Student: The target is an XRE family transcriptional regulator from Veillonella: MPLKPLDKIFEKDRNNPTLTESYLEEKAKLENALAVLKAREAAGLTQRDLAKKSGVPQSTIARIEKGANTSLSTMCKIAFALDKQVKISLV

The starting design is a 90-residue minibinder: MSEEEREEAGFLAFLEKLREYPGDGVYLVRYYAFRVVDSPKREKYFKKLMKKYPDYKEELKKAIEELKKTEAYKELENNPDYKEFLKLLQ

Backbone model:
């Protein structure tokens, strides 16, 4: 059974942009982490393998896969190592 | 934004994603388990969230029972962060 749409949880705080911003930020971090994790594992690479291939430290890859903020430069290095491109859209 | 509100936002984003993409369940639970057990403060907030949202707690427990039926679950089964997370979920 589906839960209530999560936008209704924030409805009473609609005039509090900090709460809405935080939810969207956490969602974006999760999606970024999942994208890197899934692409790396689909390529059959460990975090260490990806670090060697991308020139990005293993600890940085681990943090990204745990939801840490990262730079576009770092994401592009990771994407290139995985034969992917970074696509950015603001919806 | 307080840390507690950020952790609540993170939980709700995780749960929405788990509903939307159940095929990514092992990846999502691995990610979230690590996030929760990252510090005693995050563990404390998670326990508060389970008390605040008993229906979401049960939904998460049922989703994990479904994950146990998948081959991908073998990767999660012995993960130390996941094991610690399960203790908190009880």
């Amino acid at each position: 059974m589906p839960l209530k749409p999560l936008d209704k949880i924030f409805e009473k705080d609609r005039n509090n942009p900090t709460l809405t911003e935080s939810y969207l930020e956490e969602k974006a971090k999760l999606e970024n982490a999942l994208a890197v994790l899934k692409a790396r594992e689909a390529a059959g690479l460990t975090q260490r393998d990806l670090a060697k291939k991308s020139g990005v430290p293993q600890s940085t890859i681990a943090r990204i896969e745990k939801g840490a903020n990262t730079s576009l430069s770092t994401m592009c290095k990771i994407a290139f190592a995985l034969d992917k491109q970074v696509k950015i859209s603001l919806v | 934004m307080s840390e507690e509100e950020r952790e609540e936002a993170g939980f709700l984003a995780f749960l929405e994603k788990l509903r939307e993409y159940p095929g990514d369940g092992v990846y999502l639970v691995r990610y979230y388990a690590f996030r929760v057990v990252d510090s005693p403060k995050r563990e404390k907030y998670f326990k508060k969230l389970m008390k605040k949202y008993p229906d979401y707690k049960e939904e998460l427990k049922k989703a994990i029972e479904e994950l146990k039926k998948t081959e991908a679950y073998k990767e999660l089964e012995n993960n130390p962060d996941y094991k610690e997370f399960l203790k908190l979920l009880q």

How does it sit?

Tutor: Its first helix lies along target Leu19, Tyr23, Glu26 and Lys27, while its second covers target Leu30, Leu34 and Leu37, with salt bridges around them. All structures and binding outcomes here are computed predictions, not measurements. Each candidate is compared with the parent sequence, the best design so far.

Student: Would E16Y hurt the binder's grip on the target?

Tutor: No, it is predicted to improve it, and E16Y enters the parent sequence. In the first helix, binder Glu16 touches target Leu6 and hydrogen-bonds to target Tyr23. Tyrosine keeps only the Leu6 contact, so the contacts alone don't explain the gain. An uncharged side chain may suit these hydrophobic neighbours better.

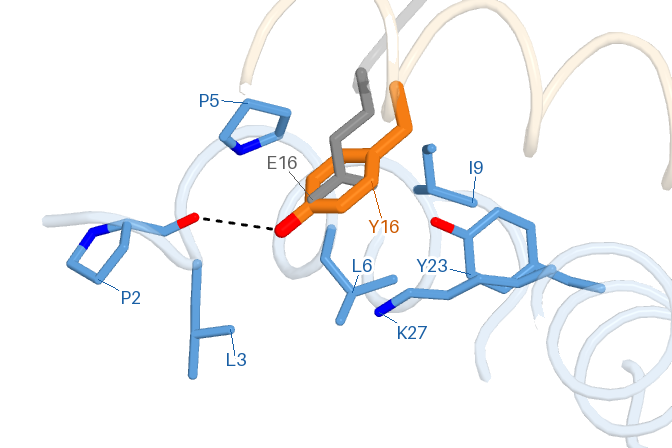
E16Y near target Leu6 and Tyr23, with the old side chain gray, the new one orange and target residues blue. Here and below, any dashes link polar atoms that lie close in one sampled model; the text goes by what most predictions agree on, which may be fewer bonds.

Student: Would you expect F14Y to help the binder engage?

Tutor: No, it should hinder engagement. Either ring at this first-helix position only grazes target Leu30. Elsewhere, binder Arg6 gains a salt bridge with target Glu26, and binder Phe34 leaves target Lys66. Why the added hydroxyl hurts is unclear.

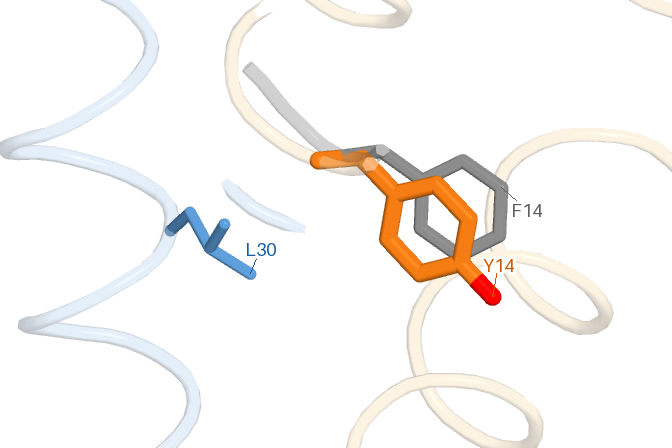
F14Y beside target Leu30.

Student: Would R30F be a gain or a loss for binding?

Tutor: A large predicted loss. In the second helix, binder Arg30 rests against target Leu37 and forms a salt bridge with target Glu41. Phenylalanine swaps that flexible, charged chain for a rigid ring. The candidate cannot be placed reliably on the target, so the cause is uncertain.

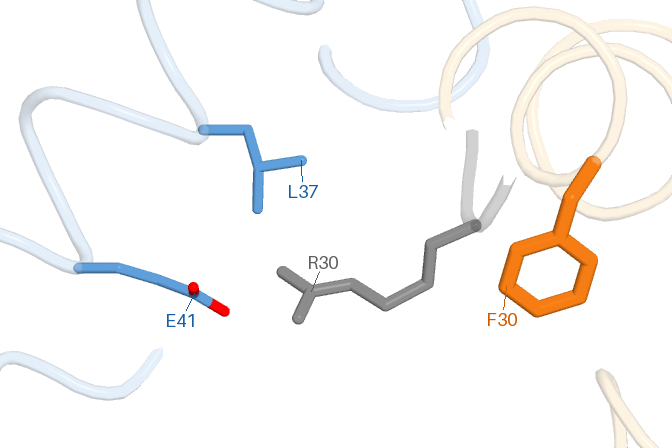
R30F laid onto the parent's pose, with target Leu37 and Glu41.

Student: How would you categorise M1P, A9G and F34N together: affinity-enhancing, reducing or neutral?

Tutor: Affinity-enhancing, by prediction, and all three carry forward. Binder Pro1 meets target Glu21 and Ser22, where methionine met Thr18. Binder Gly9 only brushes target Ser22 and Tyr23, which alanine pressed against, and binder Asn34 keeps the contact with target Lys66. Binder Glu5 gains a hydrogen bond to target Thr18, and binder Glu5 and Arg6 both gain backbone hydrogen bonds to target Ser22. Glycine may let the first helix settle closer, but no edit can be credited separately.

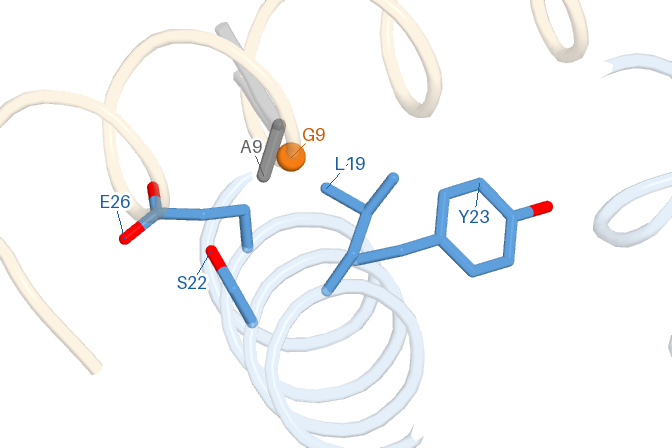
A9G facing target Leu19, Ser22, Tyr23 and Glu26.

Student: How's binding affected by L12V?

Tutor: Very negatively, in the prediction. Binder Leu12, in the first helix, nestles against target Leu19 and Tyr23. Valine keeps Tyr23 but trades Leu19 for target Leu6, Ile9 and Phe10, while salt bridges to target Glu11 and Lys12 disappear. The shorter, branched chain probably fits differently enough to disturb its surroundings.

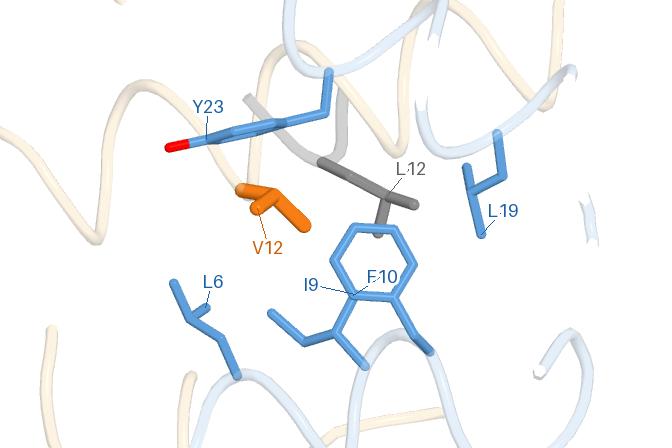
L12V among target Leu6, Ile9, Phe10, Leu19 and Tyr23.

Student: Would L12R hurt the grip?

Tutor: Yes, it is expected to weaken binding greatly. Arginine touches target Ile9 and Tyr23 and forms a salt bridge with target Asp13, but loses target Leu19. The binder shifts, giving up hydrogen bonds to target Thr18 and Ser22. A new charge pair apparently cannot replace leucine's hydrophobic fit.

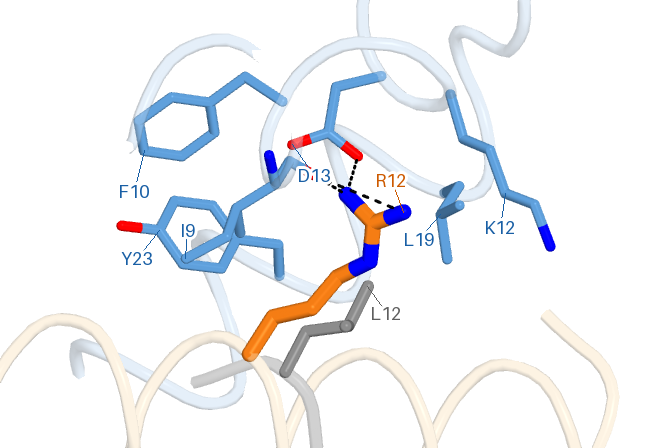
L12R with target Ile9, Asp13, Leu19 and Tyr23.

Student: Would you expect G10A to help?

Tutor: Yes, it should help, and it joins the parent sequence. Binder Gly10 hardly reaches target Glu26, whereas alanine rests against it. The methyl group plausibly fills a small gap and steadies the first helix. Elsewhere, binder Arg30 eases off target Leu37, and binder Glu75 no longer sits near the like-charged target Glu41.

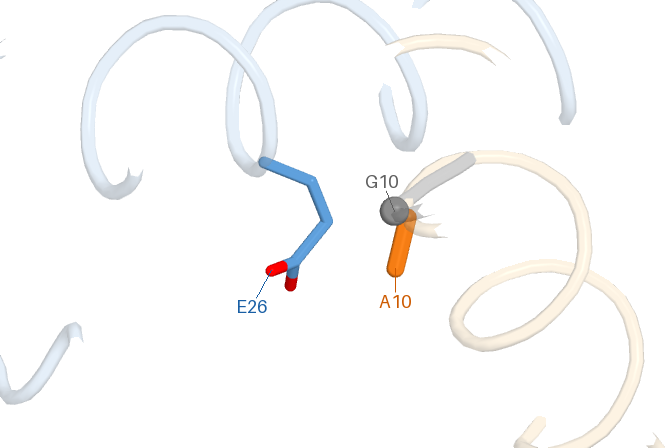
G10A beside target Glu26.

Student: Is G9R a gain or a loss?

Tutor: A large loss, as modelled. Where binder Gly9 skims target Leu19, Ser22, Tyr23 and Glu26, arginine presses on them and pairs with target Asp13. However, binder Glu5 loses its hydrogen bonds to target Thr18 and Ser22. Bulk here seems to prise away the start of the helix.

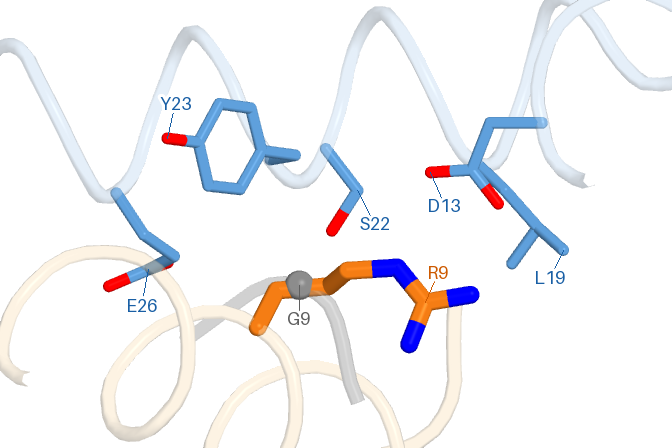
G9R with target Asp13, Leu19, Ser22, Tyr23 and Glu26.

Student: Which category fits Y16L, Y27F and R30P together?

Tutor: Predicted affinity-neutral, so the parent sequence stays. Binder Leu16 keeps target Tyr23 and adds target Leu6. In the second helix, binder Phe27 retains target Leu37 and Lys38, but loses Leu34 and the hydrogen bond to Glu41. Binder Arg30 is now marginal to the interface, and proline makes no lasting contact. These positions look tolerant, though opposing effects could cancel.

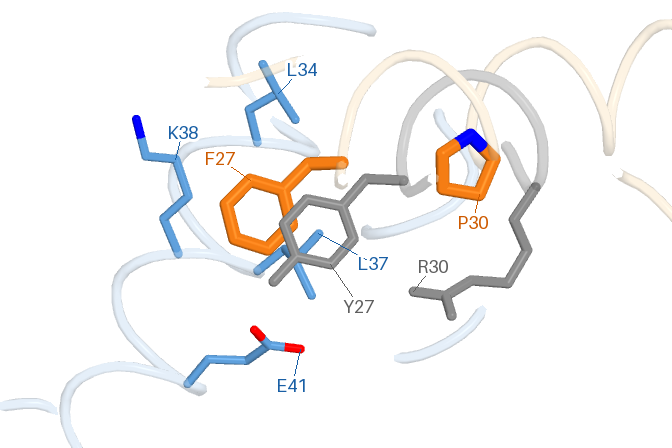
Y27F and R30P near target Leu34, Leu37, Lys38 and Glu41.

Student: How does E8R affect binding?

Tutor: Negatively, the prediction says. Both side chains touch target Leu19 from the first helix, and arginine adds a salt bridge with target Asp13. Yet binder Pro1 leaves target Glu21 and Ser22, and binder Glu5 loses its bond to target Thr18. Those losses may outweigh the new pairing.

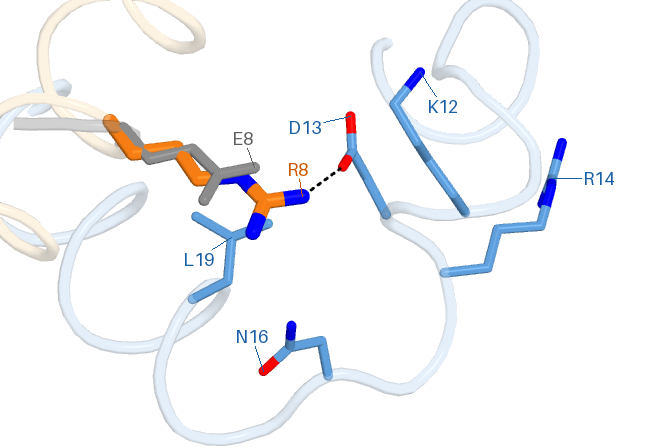
E8R near target Asp13 and Leu19.

Student: Would A13V loosen the binder's hold?

Tutor: Yes, weaker binding is predicted. Binder Ala13 tucks against target Tyr23, Glu26 and Lys27 from the first helix. Valine keeps these and adds target Leu30, while binder Asp24 loses its packing against target Lys38. The site may be too snug for a branched side chain, and valine also favors helices less than alanine does.

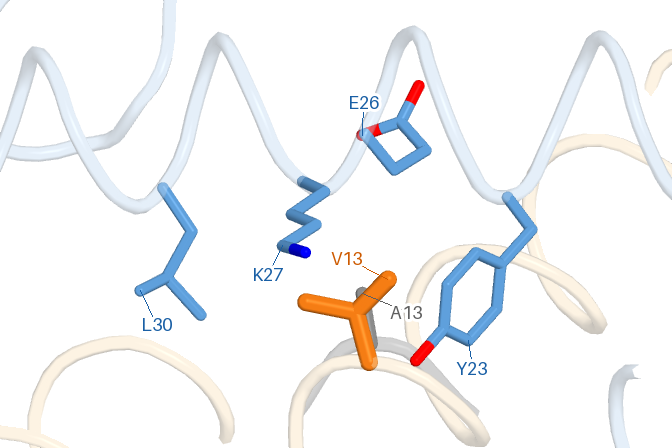
A13V among target Tyr23, Glu26, Lys27 and Leu30.

Student: Should G9K help engagement?

Tutor: No, it is expected to hinder it. Lysine lies against target Ser22, Tyr23 and Glu26, which glycine only brushes. As with arginine, binder Glu5 loses its hydrogen bonds and binder Pro1 leaves target Glu21, again suggesting too little room.

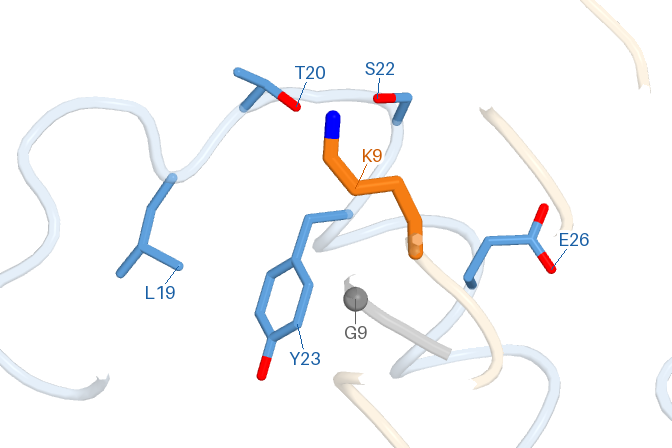
G9K facing target Ser22, Tyr23 and Glu26.

Student: Would Y16F be a gain or a loss?

Tutor: Neither one, by prediction, so tyrosine stays. Binder Tyr16 touches target Tyr23 in this parent, while phenylalanine touches target Leu6 instead. The hydroxyl looks dispensable, consistent with a general preference for an uncharged, largely hydrophobic side chain here.

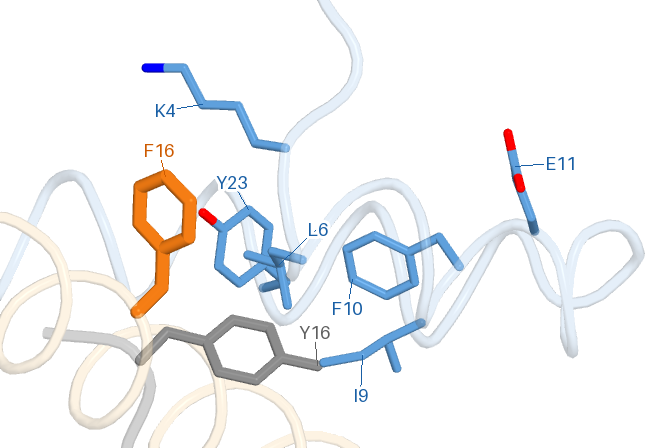
Y16F near target Leu6 and Tyr23.

Student: How would you categorise A10I, R30F and Y56Q together?

Tutor: Strongly affinity-reducing, as computed. In the parent, binder Ala10 touches target Glu26, binder Arg30 grazes target Leu37 and Glu41, and binder Tyr56, in the fourth helix, lies against target Glu11 and Lys12, hydrogen-bonding to the former. The candidate has no dependable placement to compare. R30F is a suspect, having fared badly alone in an earlier parent, but any of the edits could contribute.

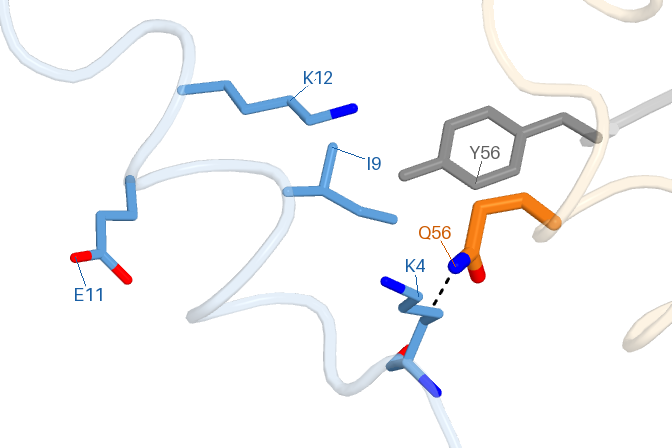
Y56Q near target Glu11 and Lys12.

Student: What does G9Y do to binding?

Tutor: The predicted effect is negative. The ring makes fuller contact than glycine with target Ser22, Tyr23 and Glu26, but the binder shifts. Its Pro1 leaves target Glu21 and Ser22, and its Glu5 loses the bond to target Thr18. Since tyrosine is uncharged, size is the likelier problem shared with arginine and lysine.

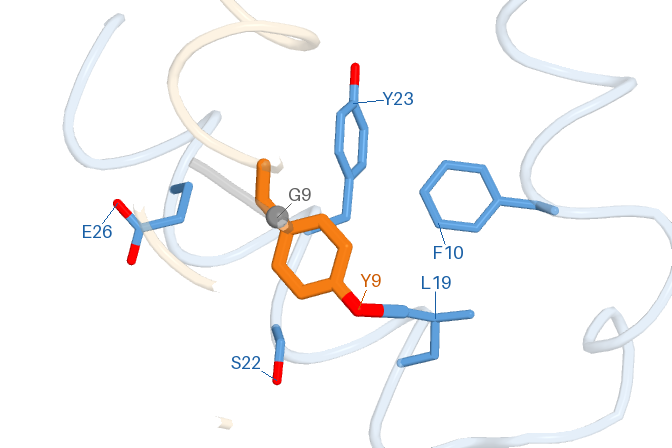
G9Y facing target Ser22, Tyr23 and Glu26.

Student: Would R30V hurt the grip?

Tutor: No, binding is expected to hold steady, and the parent sequence is unchanged. Binder Arg30 scarcely reaches target Leu37 and Glu41, and valine has no consistent contact. Arginine thus seems unnecessary in this parent. The loss with R30F alone might reflect the ring's bulk, or a salt bridge that mattered more in that earlier design.

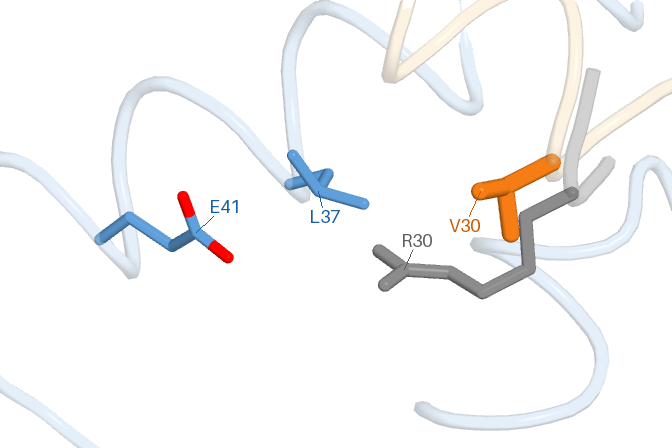
R30V near target Leu37 and Glu41.

Student: Would you expect E5S to help?

Tutor: No, it should hinder engagement. Early in the first helix, binder Glu5 hydrogen-bonds to target Thr18 and has a backbone hydrogen bond to target Ser22. Serine bonds only to Ser22, and binder Pro1 loses its contact with that residue. Serine is probably too short to reach target Thr18.

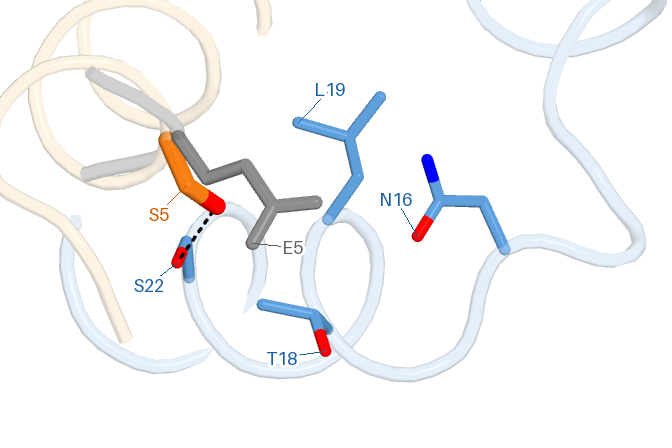
E5S near target Thr18 and Ser22.

Student: Is A13I a gain or a loss?

Tutor: A large predicted loss. Isoleucine keeps alanine's contacts with target Tyr23 and Lys27 but loses Glu26, and binder Asp24 again stops packing against target Lys38. Isoleucine is larger than valine and fares worse, which supports the idea of a tight site.

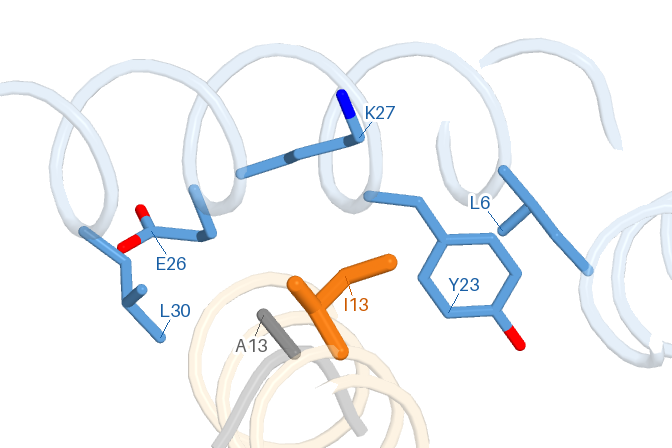
A13I among target Tyr23, Glu26 and Lys27.

Student: Which design is best overall?

Tutor: The one carrying M1P, A9G, G10A, E16Y and F34N. It is predicted to bind far better than the start, with a confidently modelled interface: PSEEEREEGAFLAFLYKLREYPGDGVYLVRYYANRVVDSPKREKYFKKLMKKYPDYKEELKKAIEELKKTEAYKELENNPDYKEFLKLLQ

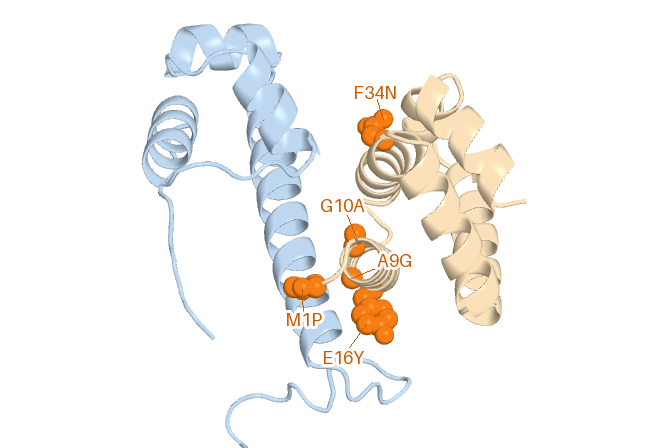
The final complex, with the target pale blue, the binder pale orange and side chains that differ from the start as orange spheres.

Student: So what does this target want from a binder?

Tutor: The predictions favor a first helix fitted closely against the target stretch from Thr18 to Lys27. On the binder, that means glycine at 9, alanine at 10 and 13, leucine at 12, an uncharged residue such as tyrosine or phenylalanine at 16, and Glu5 hydrogen-bonding to target Thr18 and Ser22.

Binder Tyr27, Leu28 and Tyr31 cover the hydrophobic patch of target Leu30, Leu34 and Leu37. Around it and along the first helix, binder Lys17, Arg19, Asp24, Arg35 and Asp55 pair with target Glu31, Glu11, Lys38, Glu26 and Lys12 respectively, though no candidate tests these residues individually.

The predictions disfavor bulk at binder positions 9 and 13, valine or arginine at 12, serine at 5, arginine at 8, tyrosine at 14 and phenylalanine at 30. Extra contacts, even salt bridges, appear to be a poor trade when they unseat the start of the first helix.